# Mutating an antibody Fv against a desulfoferrodoxin domain protein

The target was desulfoferrodoxin ferrous iron-binding domain-containing protein.

Target sequence: MANEKDLLAGVNVPEDINNPTDTEKKHLPVIDAHDSASIGEPITVTVEVGKLLKHPNEPAHHIEWLDLYEDKLYLARADFTGGKVNPKVTFEICLKKGGTLRAFACCNLHGVWEGDRKINIV

Starting Fv, with each chain numbered sequentially: VH: QVQLVQSGAEVKKPGASVKVSCKASGYDFTTGSIHWVRQAPGQGLEWMGYIEPKDGATKYNEKFRGKATMTSDTSASTAYMELSSLRSDDTAVYYCARTSLLLPNFLYWGQGTTVTVSS VL: DIVMTQSPSTLSASVGDRVTITCKASQDISDWLAWYQQKPGKAPKLLISDADNLLSGVPSRFSGSGSGTEFTLTISSLQPDDFATYFCQQDYGDPRTFGQGTKLEIK

In silico complex, binder last:
């Protein structure tokens, strides 16, 4: 009753990135890439939801899509067929300016979640 | 709980080599990176580079290219740093430290390995 | 390389004092700055990430601020456990670099 969080009210992020809740672990997009990158050279970036704690993957409850951004620059999107495709995708990208990679993923029941990753510029 | 345990102190003569180990436990060793940081006596901290155990990728601070060689053994959950052609100014404490997929900072550190280079 | 310049190099203070340590970057590093505490014979301990984000378990008397090229670490009421050396570190670019350190001593 009191303190109930509305997961559909906006973009969700962990309250404490160093100690996420189980709900946060299931939904947080995790961005796996090398710690350092050169501007303009291709890098491999893997985005996965459920890396920290497995998320359900059924037609009634699944991750619908994820987006990838370089700060505010849209890069790519993957859509997932519920129950058929695990919410994990690998992109090859070229950083334009560097900075923070941002991934947004949508659970059909629990809203949109943001995971961030800073990449050191060479 | 995440823990990094380094090999013991070393005393070496100039021209020798030393290999420092950093054994990781309490997490999936193939996630994140192992970084090496040195601290000369009474001095500040100096980043040396990293290795990513997942695929063995390395990045070196150019100051230490040719001096340091970083490797890892995933089956032993252990990272290594070898220093070659030791000189007296290589005398320092050498730390390993871990980044994760969620936090790029050095949250977990080994206890340090003192390497002393003297005639 | 991005040069991180800390001031002061040494700071003498008493228990209960408010202290401020500054760190200046040679270029804009956004908020990509961390603060570490190091006691003699020990590894550094991460206090603050992203200039102002206090790590879990770090006392609330510690705070950080700044962006771009100028950053501060503040201890609002100094305690005996706080006498140590403090380092800032940028993680914006490689090589990652630390400030030279600030030794906080008992007055």

All structures and effects on binding were inferred from computational predictions, and none was measured.

## Trial 1: phenylalanine in place of VH Lys59, glutamate in place of VL Gly93

VH Lys59 rested against target Val122, while VL Gly93 only grazed target Asn120 and Ile121. Together, the mutations were predicted to diminish binding, so the starting design remained the current lead. The variant could not be placed reliably on the target, leaving no contacts to explain the result.

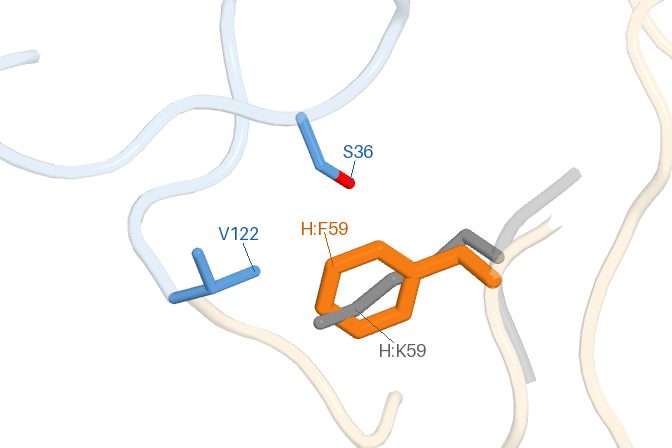
Phenylalanine in place of VH Lys59 near target Ser36 and Val122, with the old side chain gray, the new one orange and target residues blue. These views use one predicted model apiece and draw its polar contacts as dashes; the discussion ignores those that don't recur across predictions.

## Trial 2: arginine in place of VL Tyr92

This CDR-L3 tyrosine formed a backbone-to-backbone hydrogen bond with target Ile121. Predicted affinity increased with arginine, and the variant became the current lead. Arginine made the same bond, so the contacts did not explain the gain.

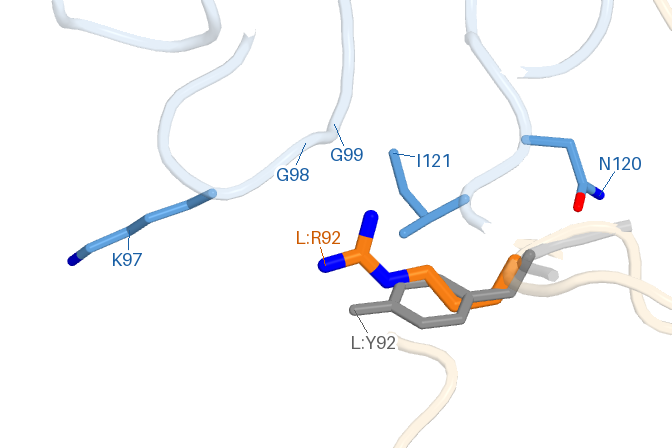
Arginine in place of VL Tyr92, with target Lys97, Gly98, Gly99, Asn120 and Ile121.

## Trial 3: aspartate in place of VL Arg92, serine in place of VL Arg96

VL Arg92 held the backbone bond to target Ile121. VL Arg96 lay against target Asn120 and hydrogen-bonded to Ser36 and the Asp35 backbone. The double mutant was expected to be a weaker binder and was dropped.

Neither new residue kept a stable contact, and VH His35 and Thr99 lost their bonds to target Asp35. Shorter side chains and a more negative CDR-L3 probably suited this region poorly.

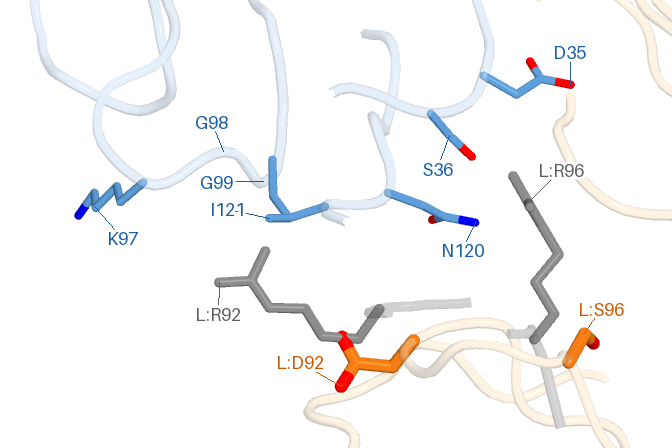
Aspartate in place of VL Arg92 and serine in place of VL Arg96, with target Asp35, Ser36, Asn120 and Ile121.

## Trial 4: lysine in place of VH Ser33

In CDR-H1, Ser33 hydrogen-bonded to target Asp35. Lysine was predicted to be highly damaging and was not kept. No reliable bound structure emerged, so any reason is tentative: despite its complementary charge, lysine may have been too long for the space serine occupied.

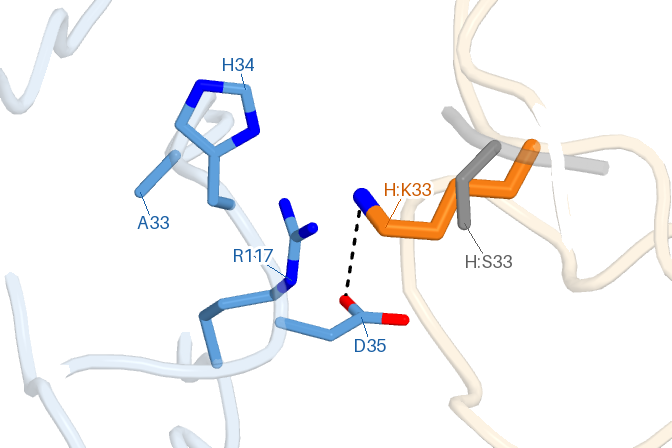
Lysine in place of VH Ser33, with target Ala33, His34, Asp35 and Arg117.

## Trial 5: asparagine in place of VL Asp31, tyrosine in place of VL Arg92

VL Asp31 formed a salt bridge with target Lys118, and VL Arg92 bonded to the target's Ile121 backbone. Predicted affinity was lower for the pair, and the current lead stood.

Tyrosine preserved the backbone bond, but neutral asparagine only brushed Lys118. Losing the charge pair may have hurt, although reversing trial 2 could have accounted for the decline by itself.

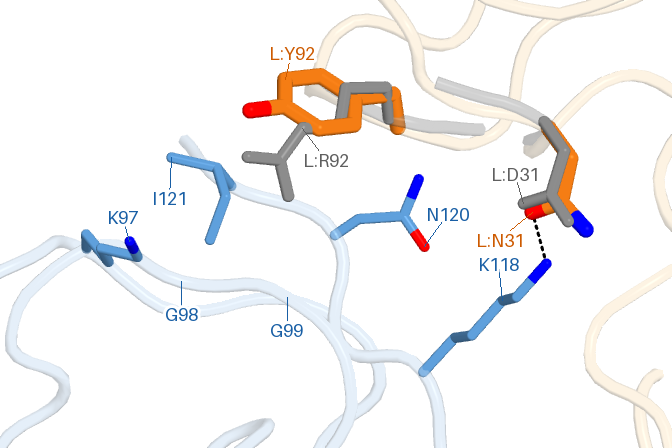
Asparagine in place of VL Asp31 and tyrosine in place of VL Arg92, with target Lys97, Lys118 and Ile121.

## Trial 6: arginine in place of VH Thr99, isoleucine in place of VL Gly93

Thr99, in CDR-H3, hydrogen-bonded to target Asp35, while VL Gly93 lightly touched target Asn120 and Ile121. The combination was predicted to boost binding greatly, and both mutations entered the current lead.

Arginine gave up the Asp35 bond and lay against target Arg117, while isoleucine made only glancing contact. Elsewhere, VL Ser56 reached target Asn18 and VL Asp94 bonded to target Asn120. Arginines can stack their flat guanidinium groups despite their like charges, which may have helped, but neither mutation was tested alone.

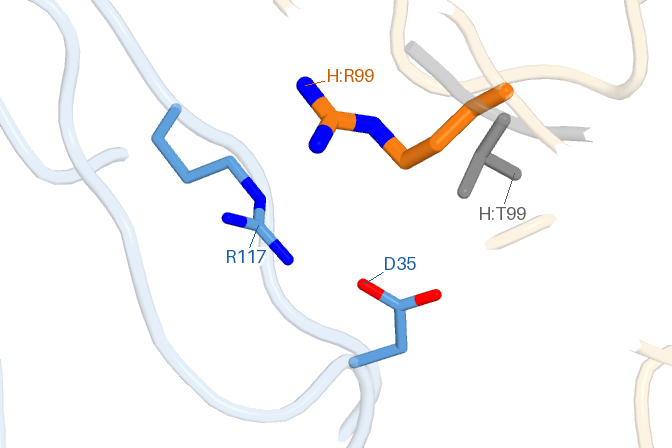
Arginine in place of VH Thr99, with target Asp35 and Arg117.

## Trial 7: serine in place of VH Pro104, glycine in place of VL Ile93

VH Pro104 leaned on target Lys118, and VL Ile93 skimmed target Asn120 and Ile121. Predicted affinity was higher with the two mutations, and both were carried forward.

Serine hydrogen-bonded to the Lys118 backbone, and glycine's backbone bonded to Asn120. VL Ser56 gained bonds to target Asn18 and VL Arg92 to the target's Lys97 backbone. These additions plausibly outweighed the lost contacts of VH Lys59 with target Val122 and VL Asp94 with target Ser36, though each mutation's share was unclear.

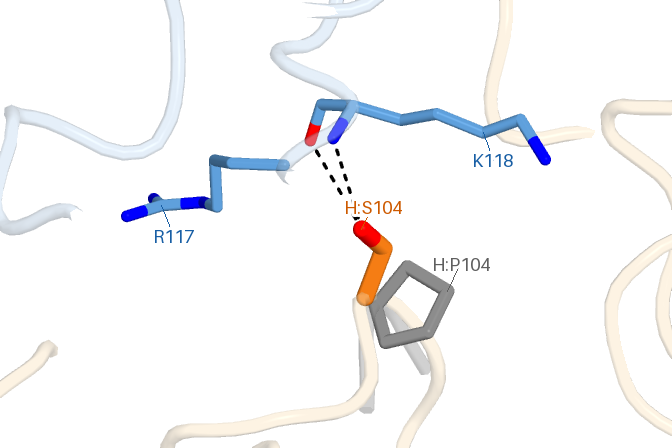
Serine in place of VH Pro104, with target Arg117 and Lys118.

## Trial 8: glutamine in place of VL Trp32

This CDR-L1 tryptophan covered target Gly99, Lys118 and Ile119. With glutamine, predicted affinity decreased sharply, so tryptophan stayed.

Glutamine touched only Lys118, and hydrogen bonds from VH Ser104, VL Ser56 and VL Arg92 disappeared. A flexible amide probably could not replace the broad indole surface, which may also have steadied the wider interface.

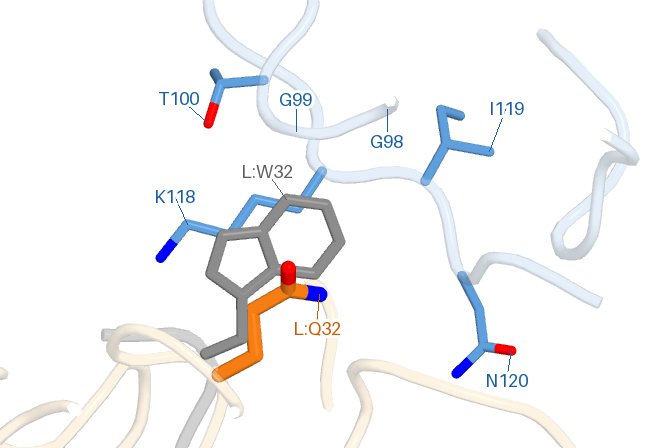
Glutamine in place of VL Trp32, with target Gly99, Lys118 and Ile119.

## Trial 9: alanine in place of VH Tyr50, tyrosine in place of VL Arg92

VH Tyr50 sat against target Asp35 and Ser36, bonding to the latter's backbone. VL Arg92 bonded to the target backbone at Lys97, Gly98 and Ile121. This variant was expected to be a much weaker binder and was set aside.

Alanine made no lasting contact, and the new tyrosine merely grazed target Asn120 and Ile121. Removing the CDR-H2 ring probably compounded the cost of giving up arginine.

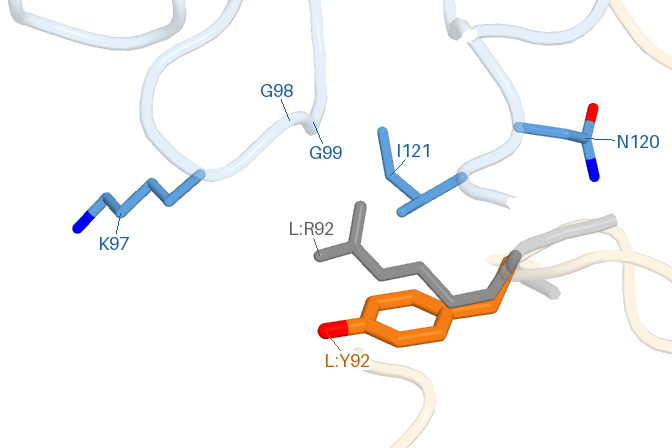
Tyrosine in place of VL Arg92, with target Lys97, Gly98, Asn120 and Ile121.

## Trial 10: aspartate in place of VH Leu102

Leu102, in CDR-H3, nestled among target Ile17, Leu28 and Leu52. Aspartate was predicted to diminish binding severely, leaving the current lead unchanged.

Only its Ile17 contact survived, and neighboring VH Leu101 and Leu103 lost their respective contacts with target Val30 and Ile17. Putting a carboxylate on a hydrophobic patch likely cost more than a new salt bridge from VH Arg99 to target Asp35 could repay.

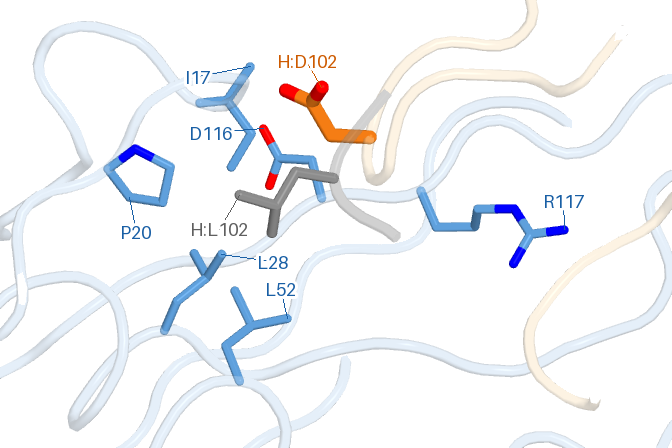
Aspartate in place of VH Leu102, with target Ile17, Leu28 and Leu52.

## Trial 11: glutamine in place of VL Leu55, asparagine in place of VL Asp94

VL Leu55 touched target Asn18. VL Asp94 shared a backbone bond with target Ile121 and rested on Val122. The pair was predicted to be damaging and was not adopted.

Glutamine hydrogen-bonded to Asn18, and asparagine added bonds to target Ser36 and Asn120. However, target Asp35 traded its bonds with VH Ser33 and His35 for VH Arg99, and VH Asp28 lost its salt bridge to target Lys51. The new polar contacts apparently did not make up for those lost.

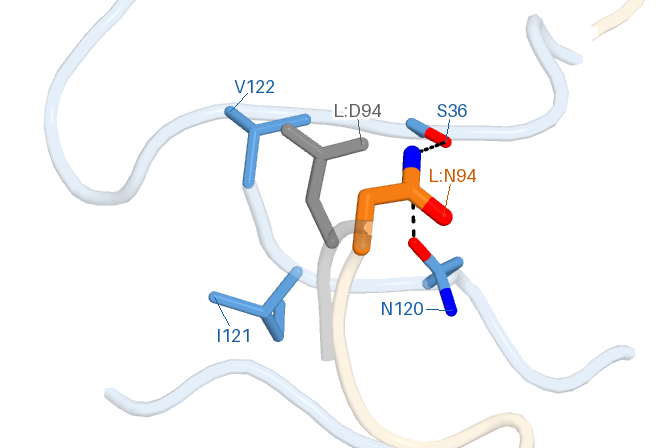
Asparagine in place of VL Asp94, with target Ser36, Asn120, Ile121 and Val122.

## Trial 12: phenylalanine in place of VL Trp32, asparagine in place of VL Asp94

VL Trp32 spanned target Gly99, Lys118 and Ile119, while VL Asp94 met target Ile121 and Val122. Predicted affinity was far lower, and neither mutation was retained.

Phenylalanine kept Gly99 and Lys118 but missed Ile119. Asparagine again bonded to target Ser36 and Asn120, and VH Ser33 again lost target Asp35. The smaller ring and the rearranged polar network may both have contributed.

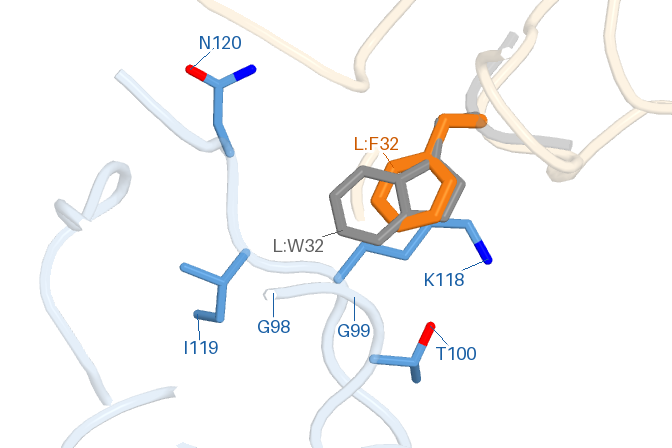
Phenylalanine in place of VL Trp32, with target Gly99, Lys118 and Ile119.

## Trial 13: asparagine in place of VH Lys54, tryptophan in place of VH Leu103

VH Lys54 formed a salt bridge with target Asp32, and VH Leu103 contacted target Ile17. Predicted affinity decreased steeply, so the current lead held.

Asparagine found no steady partner. Tryptophan reached target Ile17 and Asn18, but VH Asp28, Arg99 and Leu101 lost contacts with target Lys51, Arg117 and Leu52, respectively. The missing charge, extra bulk in CDR-H3, or both could have been responsible.

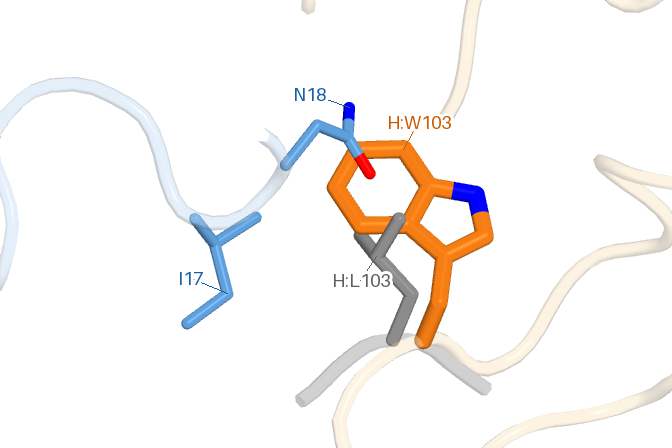
Tryptophan in place of VH Leu103, with target Ile17 and Asn18.

## Trial 14: serine in place of VH Leu101, histidine in place of VL Arg92

VH Leu101 lay against target Val30 and Leu52, and VL Arg92 bonded to the target backbone at Lys97, Gly98 and Ile121. The mutations were predicted to diminish binding greatly and were discarded.

Serine scarcely reached the hydrophobic pair, and histidine kept only the Ile121 bond. Both replacements were probably too short to do their predecessors' jobs, though their effects could not be separated.

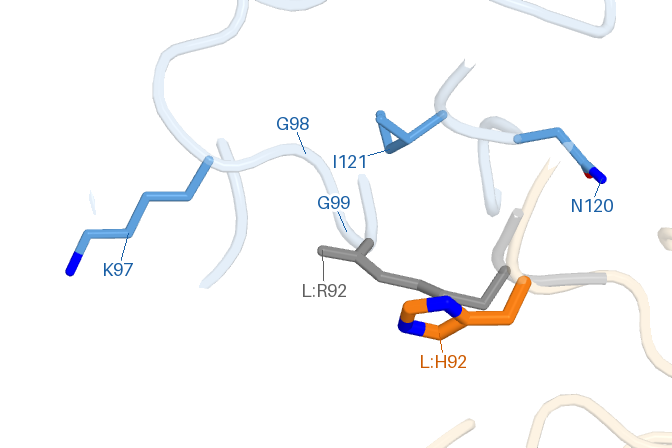
Histidine in place of VL Arg92, with target Lys97, Gly98 and Ile121.

## The resulting design and what the target wanted

The best design came from trial 7 and was expected to be a much stronger binder than the start. It carried arginine in place of VH Thr99, serine in place of VH Pro104 and arginine in place of VL Tyr92.

Final sequence: VH: QVQLVQSGAEVKKPGASVKVSCKASGYDFTTGSIHWVRQAPGQGLEWMGYIEPKDGATKYNEKFRGKATMTSDTSASTAYMELSSLRSDDTAVYYCARRSLLLSNFLYWGQGTTVTVSS VL: DIVMTQSPSTLSASVGDRVTITCKASQDISDWLAWYQQKPGKAPKLLISDADNLLSGVPSRFSGSGSGTEFTLTISSLQPDDFATYFCQQDRGDPRTFGQGTKLEIK

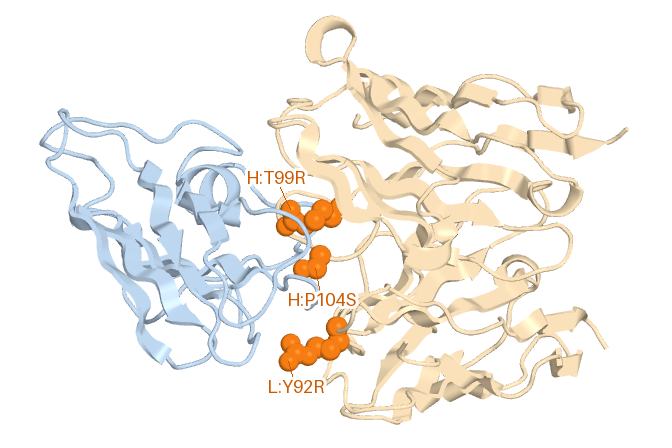
The whole final complex, with the target pale blue, the binder pale orange and side chains that differ from the start as orange spheres.

Single mutations gave the clearest guidance. The predictions favored a hydrophobic leucine at VH 102 against target Ile17, Leu28 and Leu52, and a broad tryptophan at VL 32 across target Gly99, Lys118 and Ile119. They also favored a small serine at VH 33 beside target Asp35, and a long arginine at VL 92, which in the final model reached the target backbone at Lys97 and Gly98.

Paired mutations gave less certain support to VH Arg99 against target Arg117 and a hydrogen-bonding serine at VH 104. They also favored keeping VH Leu101 and Leu103 on the hydrophobic patch, VH Tyr50 and VL Arg96 around target Asp35, and the salt bridges from VH Lys54 to target Asp32 and VL Asp31 to target Lys118.

The predictions argued against negative charge on the hydrophobic patch, lysine at VH 33 and smaller side chains at VL 32. They also disfavored both variants with asparagine at VL 94, where new hydrogen bonds came with a disturbed network around target Asp35.